# Substitutions in a minibinder against a DUF1579 protein

The target was a DUF1579 domain-containing protein from a Pseudomonadota bacterium.

Target sequence: MRYLPTVLFGLTLSFAAHADATGTWKGYGEWAFQGSGVPCEMTMRYDESEAELKRLGGFFECGIVALHSDPLTWAKKDGALFLGDDASGTISENGFASREDYGDGVHIETKFNREGPVADYEERWINEKNVEIYKISGRLKLEGLRERP

Starting binder sequence: MSKAAKVMLIQILLEELMKAEDPEEIEELKKEIVDIGKGVWMYRITIEDGKITIRLKREDEEQ

Predicted starting complex, target first:
Amino acid sequence: MRYLPTVLFGLTLSFAAHADATGTWKGYGEWAFQGSGVPCEMTMRYDESEAELKRLGGFFECGIVALHSDPLTWAKKDGALFLGDDASGTISENGFASREDYGDGVHIETKFNREGPVADYEERWINEKNVEIYKISGRLKLEGLRERP
Amino acid sequence: MSKAAKVMLIQILLEELMKAEDPEEIEELKKEIVDIGKGVWMYRITIEDGKITIRLKREDEEQ
């Protein structure tokens, strides 16, 4: 006879069944440069499967300034993230850390550290001299829970 | 002006924009930030729905 963990672990299974980054994550944080911070309303949207981590988009509303993250897809393999053939980060049940390269030698390092329906988000824009230009960080909560069969 | 100096100036102007209350000053700051951002290849800075919008250009999109 199989124990039915769904009944006893209803809250835990919702917590554990949402063991990836899929969904719309909303919260508050700040956009910092040179140590000063501006408050932001933050939205990130992800769709994670066995094979891929998809960022569907990002939008940080920091008063009169908006920061947008374009869609991007990483391949997943054995806890690693890839853009094409380039290893570009790590991923687990607890979130991910990623890198993406941009023009003028700038890259973005992102950390998404998830604990159930809550995640700590950090995004650092780093120039060609390894100097942090901007840092966006905040705490996000999952809005749209949906289990994929 | 060097790329590094342009990036730093954009940061300063963004801070001024966040403090500004005069509508004419706000519009002038937006225009100035957009114009300086044209000289920094990594930036795509536009004005959308009254907000200054910042996106990065991916390395594989343009040189």
């Amino acid at each position: 006879m199989r124990y039915l963990p769904t009944v006893l672990f209803g809250l835990t299974l919702s917590f554990a069944a949402h063991a990836d980054a899929t969904g719309t994550w909303k919260g508050y944080g700040e956009w910092a440069f040179q140590g000063s911070g501006v408050p932001c309303e933050m939205t990130m949207r992800y769709d994670e499967s066995e094979a891929e981590l998809k960022r569907l988009g990002g939008f940080f509303e920091c008063g009169i300034v908006a920061l947008h993250s374009d869609p991007l897809t990483w391949a997943k393999k054995d806890g690693a993230l890839f853009l094409g053939d380039d290893a570009s980060g790590t991923i687990s049940e607890n979130g991910f850390a990623s890198r993406e390269d941009y023009g003028d030698g700038v890259h973005i390092e992102t950390k998404f550290n998830r604990e159930g329906p809550v995640a700590d988000y950090e995004e650092r824009w780093i120039n060609e001299k390894n100097v942090e230009i901007y840092k966006i960080s905040g705490r996000l909560k999952l809005e749209g829970l949906r289990e994929r069969p | 002006m060097s790329k590094a100096a342009k990036v730093m100036l954009i940061q300063i102007l963004l801070e001024e924009l966040m403090k500004a209350e005069d509508p004419e000053e706000i519009e002038e700051l937006k225009k100035e930030i957009v114009d300086i951002g044209k000289g920094v290849w990594m930036y795509r800075i536009t004005i959308e729905d009254g907000k200054i919008t910042i996106r990065l250009k991916r390395e594989d999109e343009e040189q």

All structures and binding outcomes described here came from computational prediction rather than measurement.

## 1. Q11N

Relative to the starting design, Q11N was predicted to favor complex formation. In the binder's first helix, Q11 had hydrogen-bonded to the backbone of target I133 and rested against Y134. The shorter asparagine hydrogen-bonded to target Y134 instead and packed against both it and F33, suggesting a better fit beside these rings. This mutant became the incumbent, the best design so far.

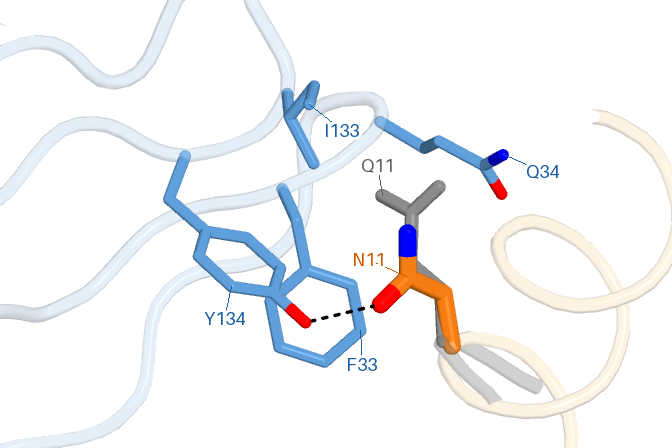
Q11N beside target F33, I133 and Y134, with the old side chain gray, the new one orange and target residues blue. Here and below, any dashes link polar atoms that lie close in one sampled model; some don't hold up in repeat predictions, and the text doesn't count them.

## 2. N11E, E15L, I52H

The N11E, E15L, I52H mutant was expected to bind far less tightly than the incumbent. Binder N11 and E15 had both touched target F33 and hydrogen-bonded to Y134 and S36, respectively. Leucine cannot make such a side-chain bond, but no reliable complex emerged to show which substitution mattered.

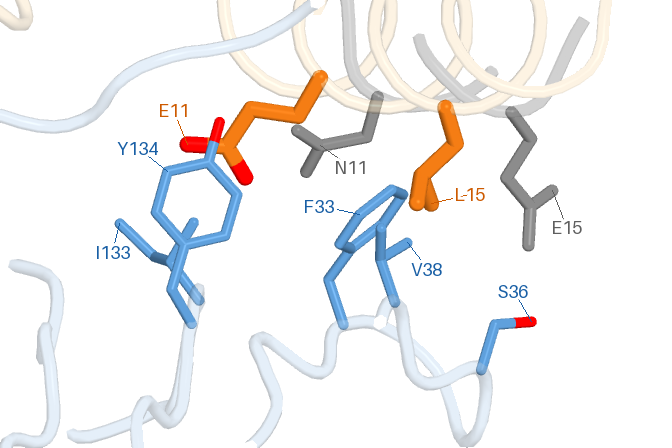
N11E and E15L, overlaid on the earlier pose, near target F33, S36 and Y134.

## 3. G50I, I54L

Predicted binding fell sharply after G50I and I54L. Binder G50, in a loop, had only grazed target I64, whereas I54, in the second strand, lay against target V65, L67 and W125. Losing glycine's flexibility or isoleucine's shape could have been responsible; the mutant's placement was too uncertain to tell.

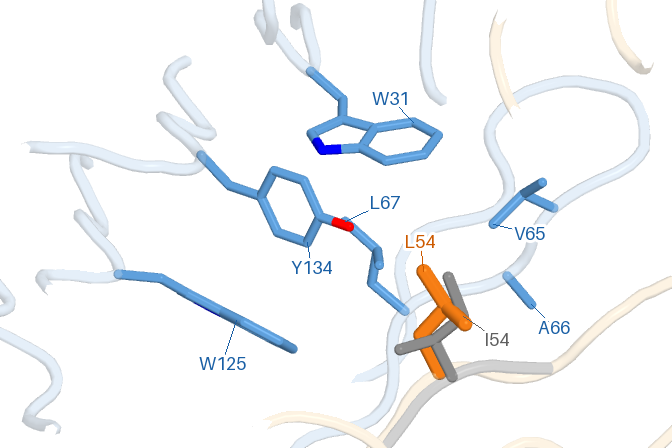
I54L near target V65, L67 and W125.

## 4. W41P, I54V

Together, W41P and I54V seemed to leave predicted complex formation about unchanged. Proline gave up the binder loop's contacts with target G103 and D104. Valine lost target V65 but retained L67, W125 and the backbone hydrogen bonds to A66 and H68. The tryptophan appeared dispensable in this combination, and the incumbent stayed.

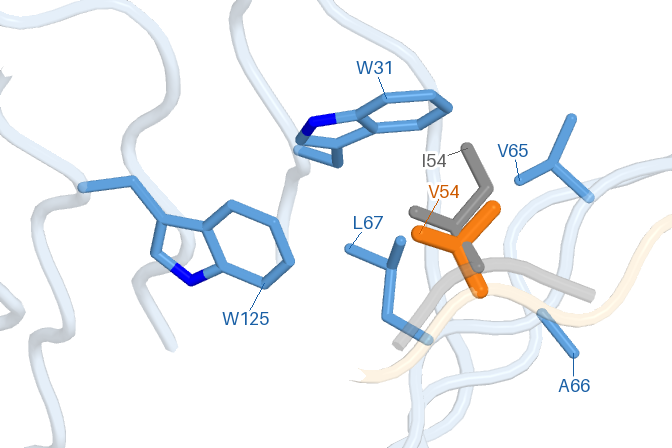
I54V near target V65, A66, L67 and W125.

## 5. M18A, R58P

The M18A, R58P mutant was modelled as a much weaker binder, without a dependable pose. Binder M18 had nestled against target W31, V38 and V65, a hydrophobic patch that alanine would struggle to cover. Proline also removed an arginine that had lain along target L72 and Y102 and hydrogen-bonded to the D101 backbone. Either loss was a plausible cause.

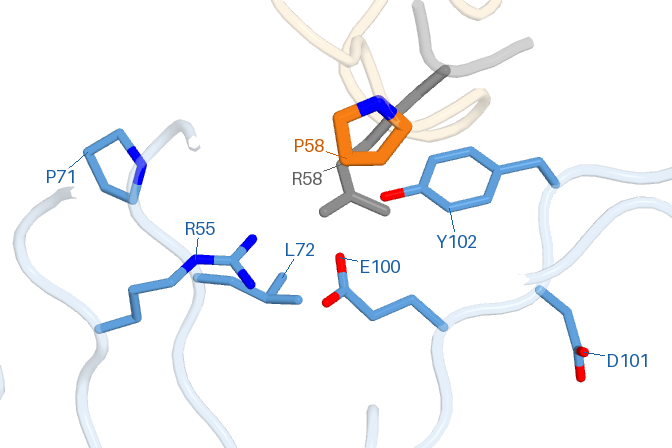
R58P near target L72, D101 and Y102.

## 6. I52K

Computed binding dropped steeply after I52K alone, and no convincing complex formed. Binder I52 had paired with target I64 and A66 through backbone hydrogen bonds, which lysine could also make, so the contacts did not explain the loss. Perhaps the hydrophobic side chain helped hold the binder's strand in position.

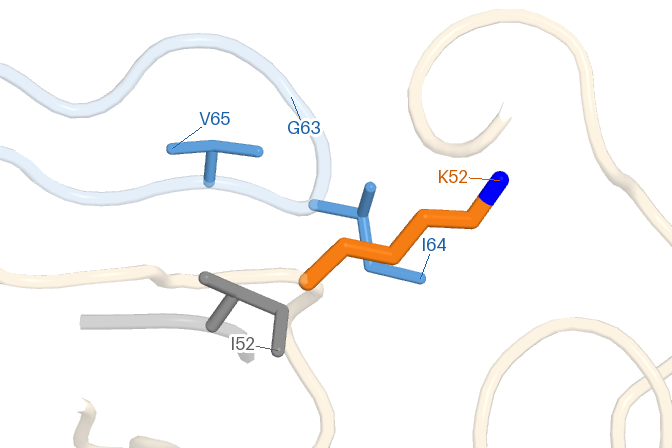
I52K, overlaid on the earlier pose, near target G63, I64 and V65.

## 7. I54V

Relative to the incumbent, I54V by itself was predicted to strongly disfavor complex formation. The smaller side chain again lost target V65 while keeping L67, W125 and the backbone pairing. Those same changes had been tolerated alongside W41P, so they did not account for the drop; valine's effect apparently depended on the surrounding sequence.

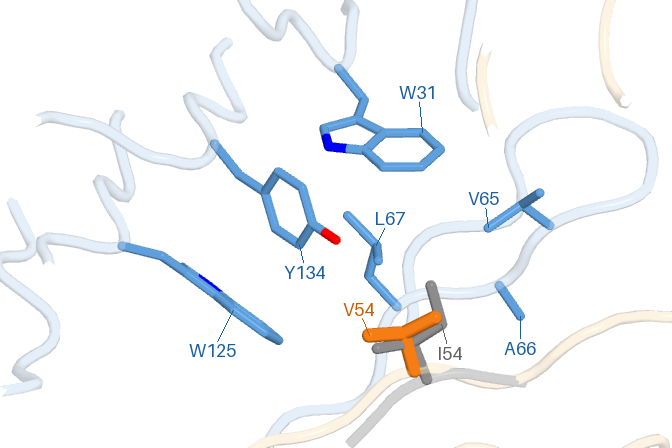
I54V beside target V65, L67 and W125.

## 8. K51R, R55H, L56G

The K51R, R55H, L56G mutant was expected to bind much more weakly and could not be placed reliably. Binder K51 and R55 had formed salt bridges with target E61 and D70, while L56 sat against target Y102, I108 and W125. Arginine kept the charge, but histidine is mostly neutral and glycine offers no side chain, so several losses may have combined.

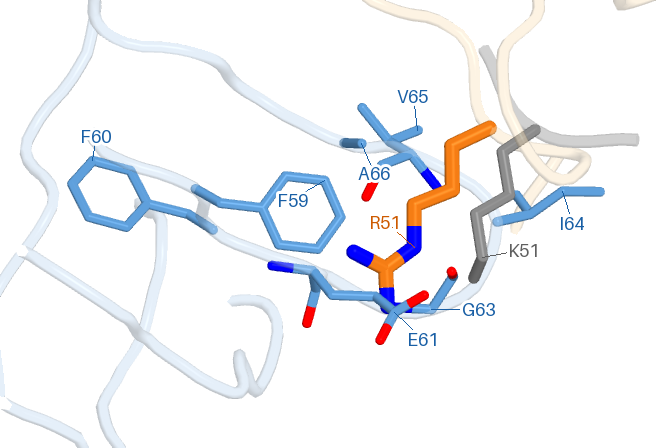
K51R, overlaid on the earlier pose, near target E61, G63 and I64.

## 9. N11V, I54N, K57R

Predicted binding was greatly reduced after N11V, I54N and K57R, leaving the pose uncertain. Valine could not reproduce binder N11's hydrogen bond to target Y134, and asparagine put a polar group where I54 had met a hydrophobic surface. Both seemed likelier causes than the conservative change at binder K57, which had only brushed the target.

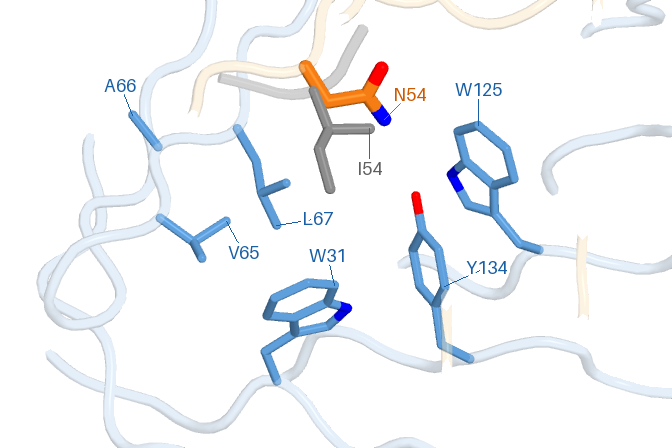
I54N near target V65, L67 and W125.

## 10. K51E, R58K

K51E with R58K seemed to weigh heavily against complex formation in the prediction. Binder K51 had bridged to target E61 and hydrogen-bonded to the G63 backbone; glutamate would presumably repel that acid. Lysine might also have covered target L72 and Y102 less well than binder R58. Without a trustworthy pose, neither idea could be checked.

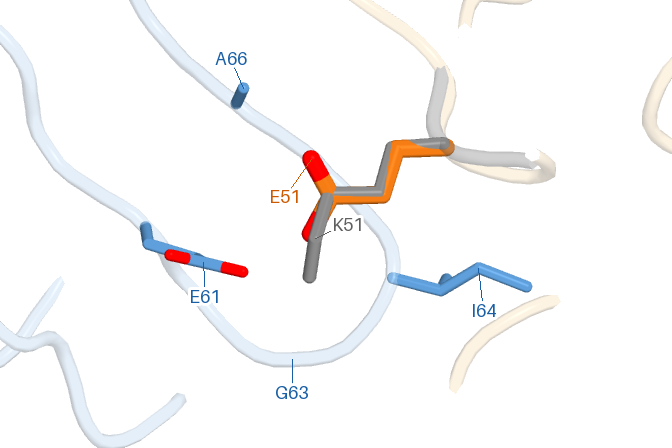
K51E near target E61, G63 and I64.

## 11. I52V, I54T

The I52V, I54T mutant was predicted to bind far less tightly, with no settled pose. Both binder isoleucines had paired with the target backbone between I64 and H68. Their replacements kept the beta branching that suits strands, but were smaller, and threonine would bring a hydroxyl toward target L67 and W125. Branching alone was apparently insufficient.

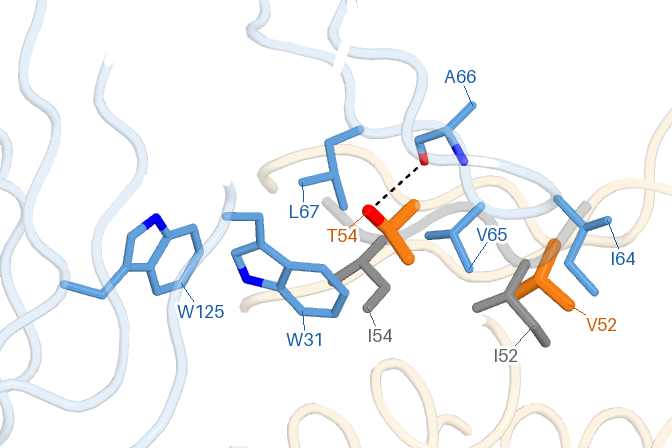
I52V and I54T near target I64, A66, L67 and W125.

## 12. N11D, E59P

Predicted binding improved after N11D and E59P, and this mutant became the incumbent. Aspartate preserved the hydrogen bond to target Y134 and the contact with F33. Binder E59 had scarcely reached target G103, whereas proline settled against Y102 and may have stiffened the binder's loop. Neither substitution was tested separately.

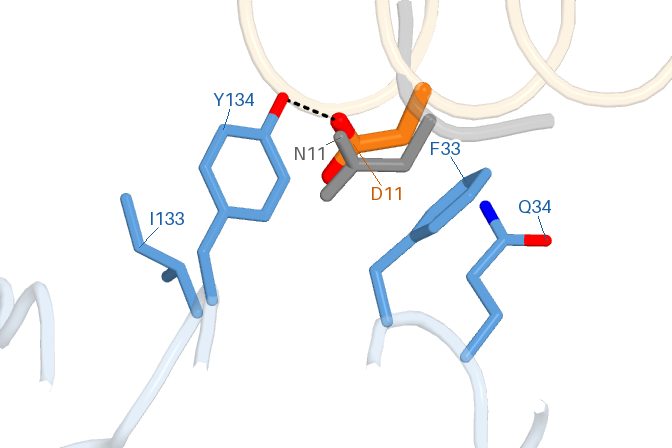
N11D beside target F33, Q34 and Y134.

## 13. K51E, L56M

Relative to the new incumbent, K51E with L56M was predicted to disfavor complex formation. Methionine retained leucine's contacts with target Y102, I108 and W125 and added V106. Glutamate lost the hydrogen bond to the target G63 backbone and sat close to target E61. That repulsion may have outweighed any added packing, consistent with the earlier K51E mutant.

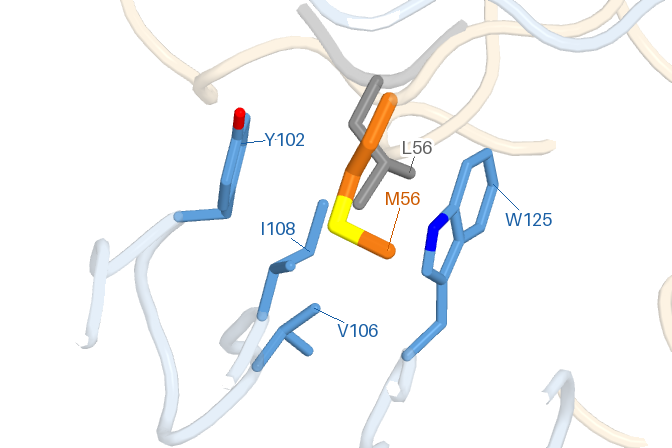
L56M among target Y102, V106, I108 and W125.

## 14. K3N, K57I, R58F

The K3N, K57I, R58F mutant was computed to bind much less tightly. Binder positions 3 and 57 had little contact before or after. Phenylalanine still lay against target L72 and Y102 but could not keep arginine's salt bridge to target E100. Binder W41 also lost its hydrogen bond to target D104, so missing polar contacts may have contributed.

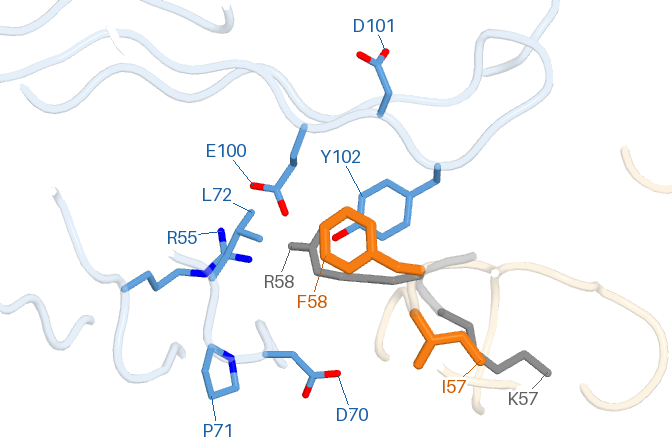
R58F and K57I near target L72, E100 and Y102.

## 15. W41H, T53L, I54V

Predicted binding was essentially unchanged after W41H, T53L and I54V, so the incumbent remained. Histidine hardly reached target D104, to which tryptophan had hydrogen-bonded, and valine kept W125 but lost L67. Leucine covered target A66 as well as threonine's partner H68, possibly offsetting those losses.

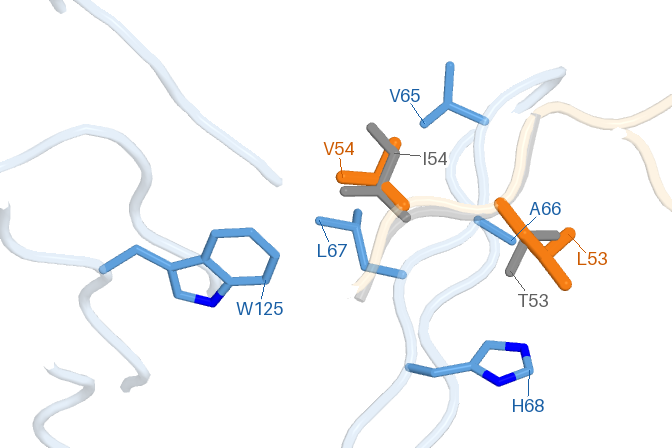
T53L and I54V near target A66, L67, H68 and W125.

## 16. M18Q, K57E

M18Q with K57E was predicted to disfavor complex formation strongly. Binder M18 had touched target W31, F33 and V38, but the more polar glutamine kept only V38. Binder position 57 remained marginal. Lost hydrophobic packing fitted both this result and the M18A mutant, although the charge reversal could also have mattered.

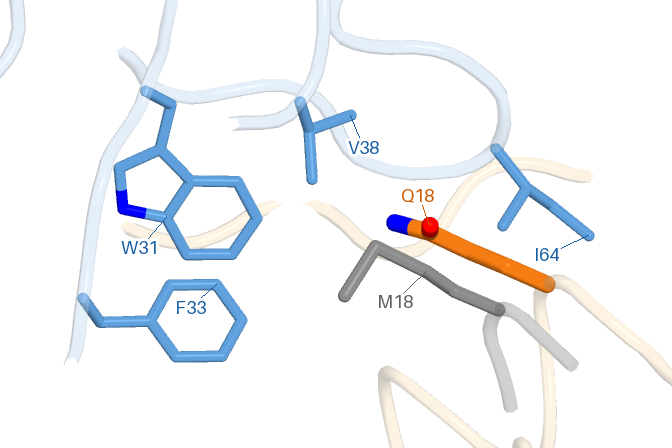
M18Q near target W31, F33 and V38.

## 17. K19F, T53H, I54V

The K19F, T53H, I54V mutant was expected to bind more tightly and replaced the incumbent. Phenylalanine reached target S36 from a helix position that had made no lasting contact. Histidine added packing against target F59 and A66 and a hydrogen bond to H68, while valine preserved isoleucine's contacts. Binder E15 also gained a hydrogen bond to target S36. The wider contact surface probably helped, though no single substitution could be credited.

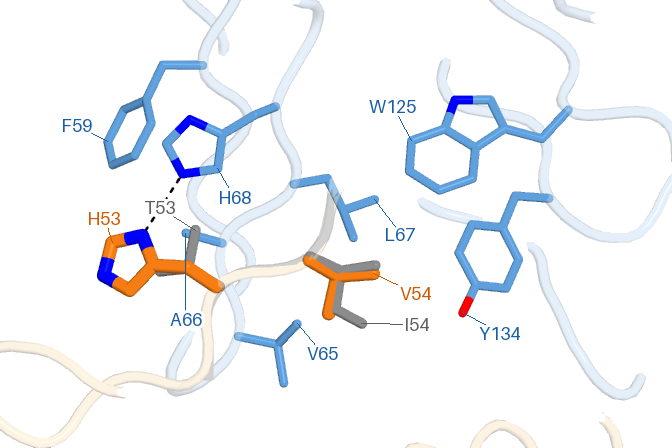
T53H and I54V near target F59, A66, H68 and W125.

## 18. D11E, I52A

Modelled binding declined sharply after D11E and I52A. The longer glutamate touched target I133 but lost aspartate's contact with Q34 and hydrogen bond to Y134. Nearby, binder L14 and E15 lost contacts too. Alanine retained the backbone pairing with target I64 and A66, although it may have supported the strand less well.

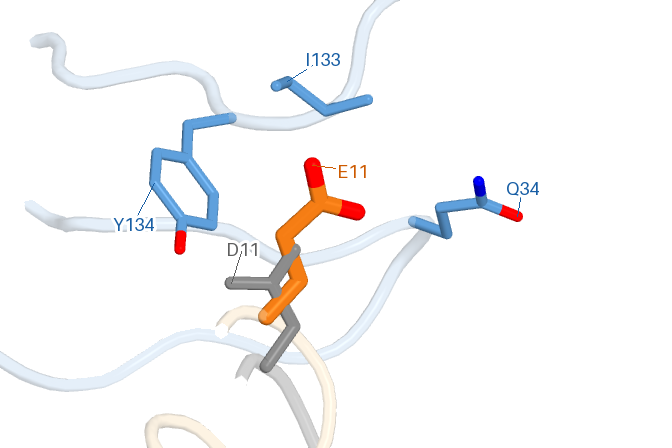
D11E near target Q34, I133 and Y134.

## 19. D11N, K51I

Relative to the incumbent, D11N with K51I was predicted to make complex formation much less favorable. Asparagine touched target Y134 without hydrogen-bonding to it. Isoleucine still met target I64 but gave up lysine's salt bridge to E61 and hydrogen bond to G63. Since asparagine had served well earlier, losing the lysine was the likelier cause.

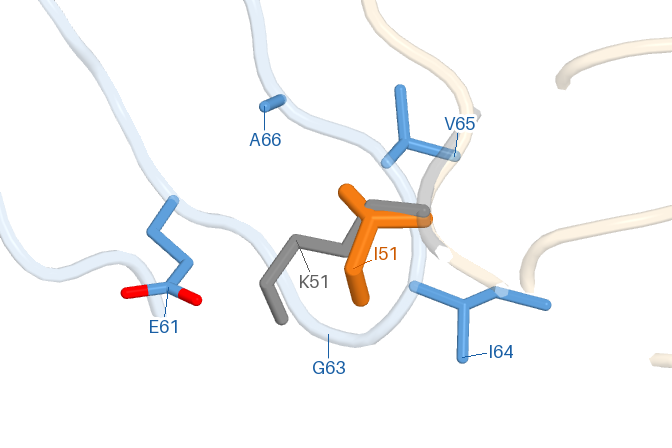
K51I near target E61, G63 and I64.

## The best design and what the target wants

The best design was mutant 17, carrying Q11D, K19F, T53H, I54V and E59P. Its interface was confidently modelled, and its predicted binding was far better than the starting design's.

Final binder sequence: MSKAAKVMLIDILLEELMFAEDPEEIEELKKEIVDIGKGVWMYRITIEDGKIHVRLKRPDEEQ

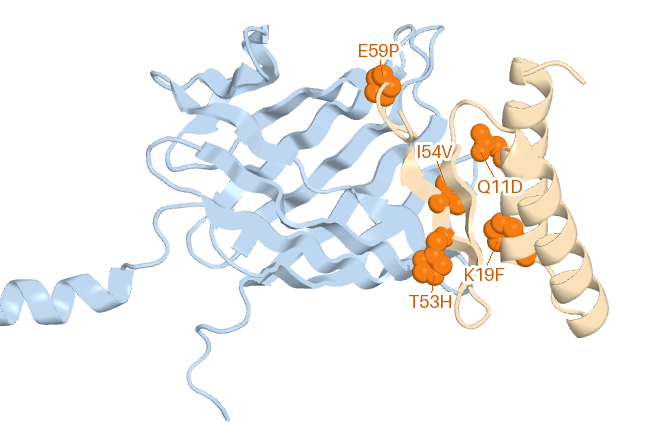
The final complex, with the target pale blue, the binder pale orange and side chains that differ from the start as orange spheres.

The predictions favored a binder strand whose positions 52 and 54 paired with the backbone of target I64, A66 and H68. Isoleucine was preferred at 52. Position 54 suited a branched hydrophobic residue against target L67 and W125, with valine tolerated only alongside other substitutions. The strand also carried K51 and R55 opposite target E61 and D70, H53 against target H68, and L56 against target Y102, V106, I108 and W125.

On the binder's helix, the predictions favored a short hydrogen-bonding side chain at 11 facing target Y134, and hydrophobic L14 and M18 over target W31 and V65. Beyond the strand, binder R58 and P59 covered target Y102, while W41 appeared replaceable.

The clearest substitution to avoid was lysine at binder position 52. Mutants with an acid at 51, a polar residue at 54, or replacements for M18 or R58 were also disfavored, though that evidence came from combined substitutions.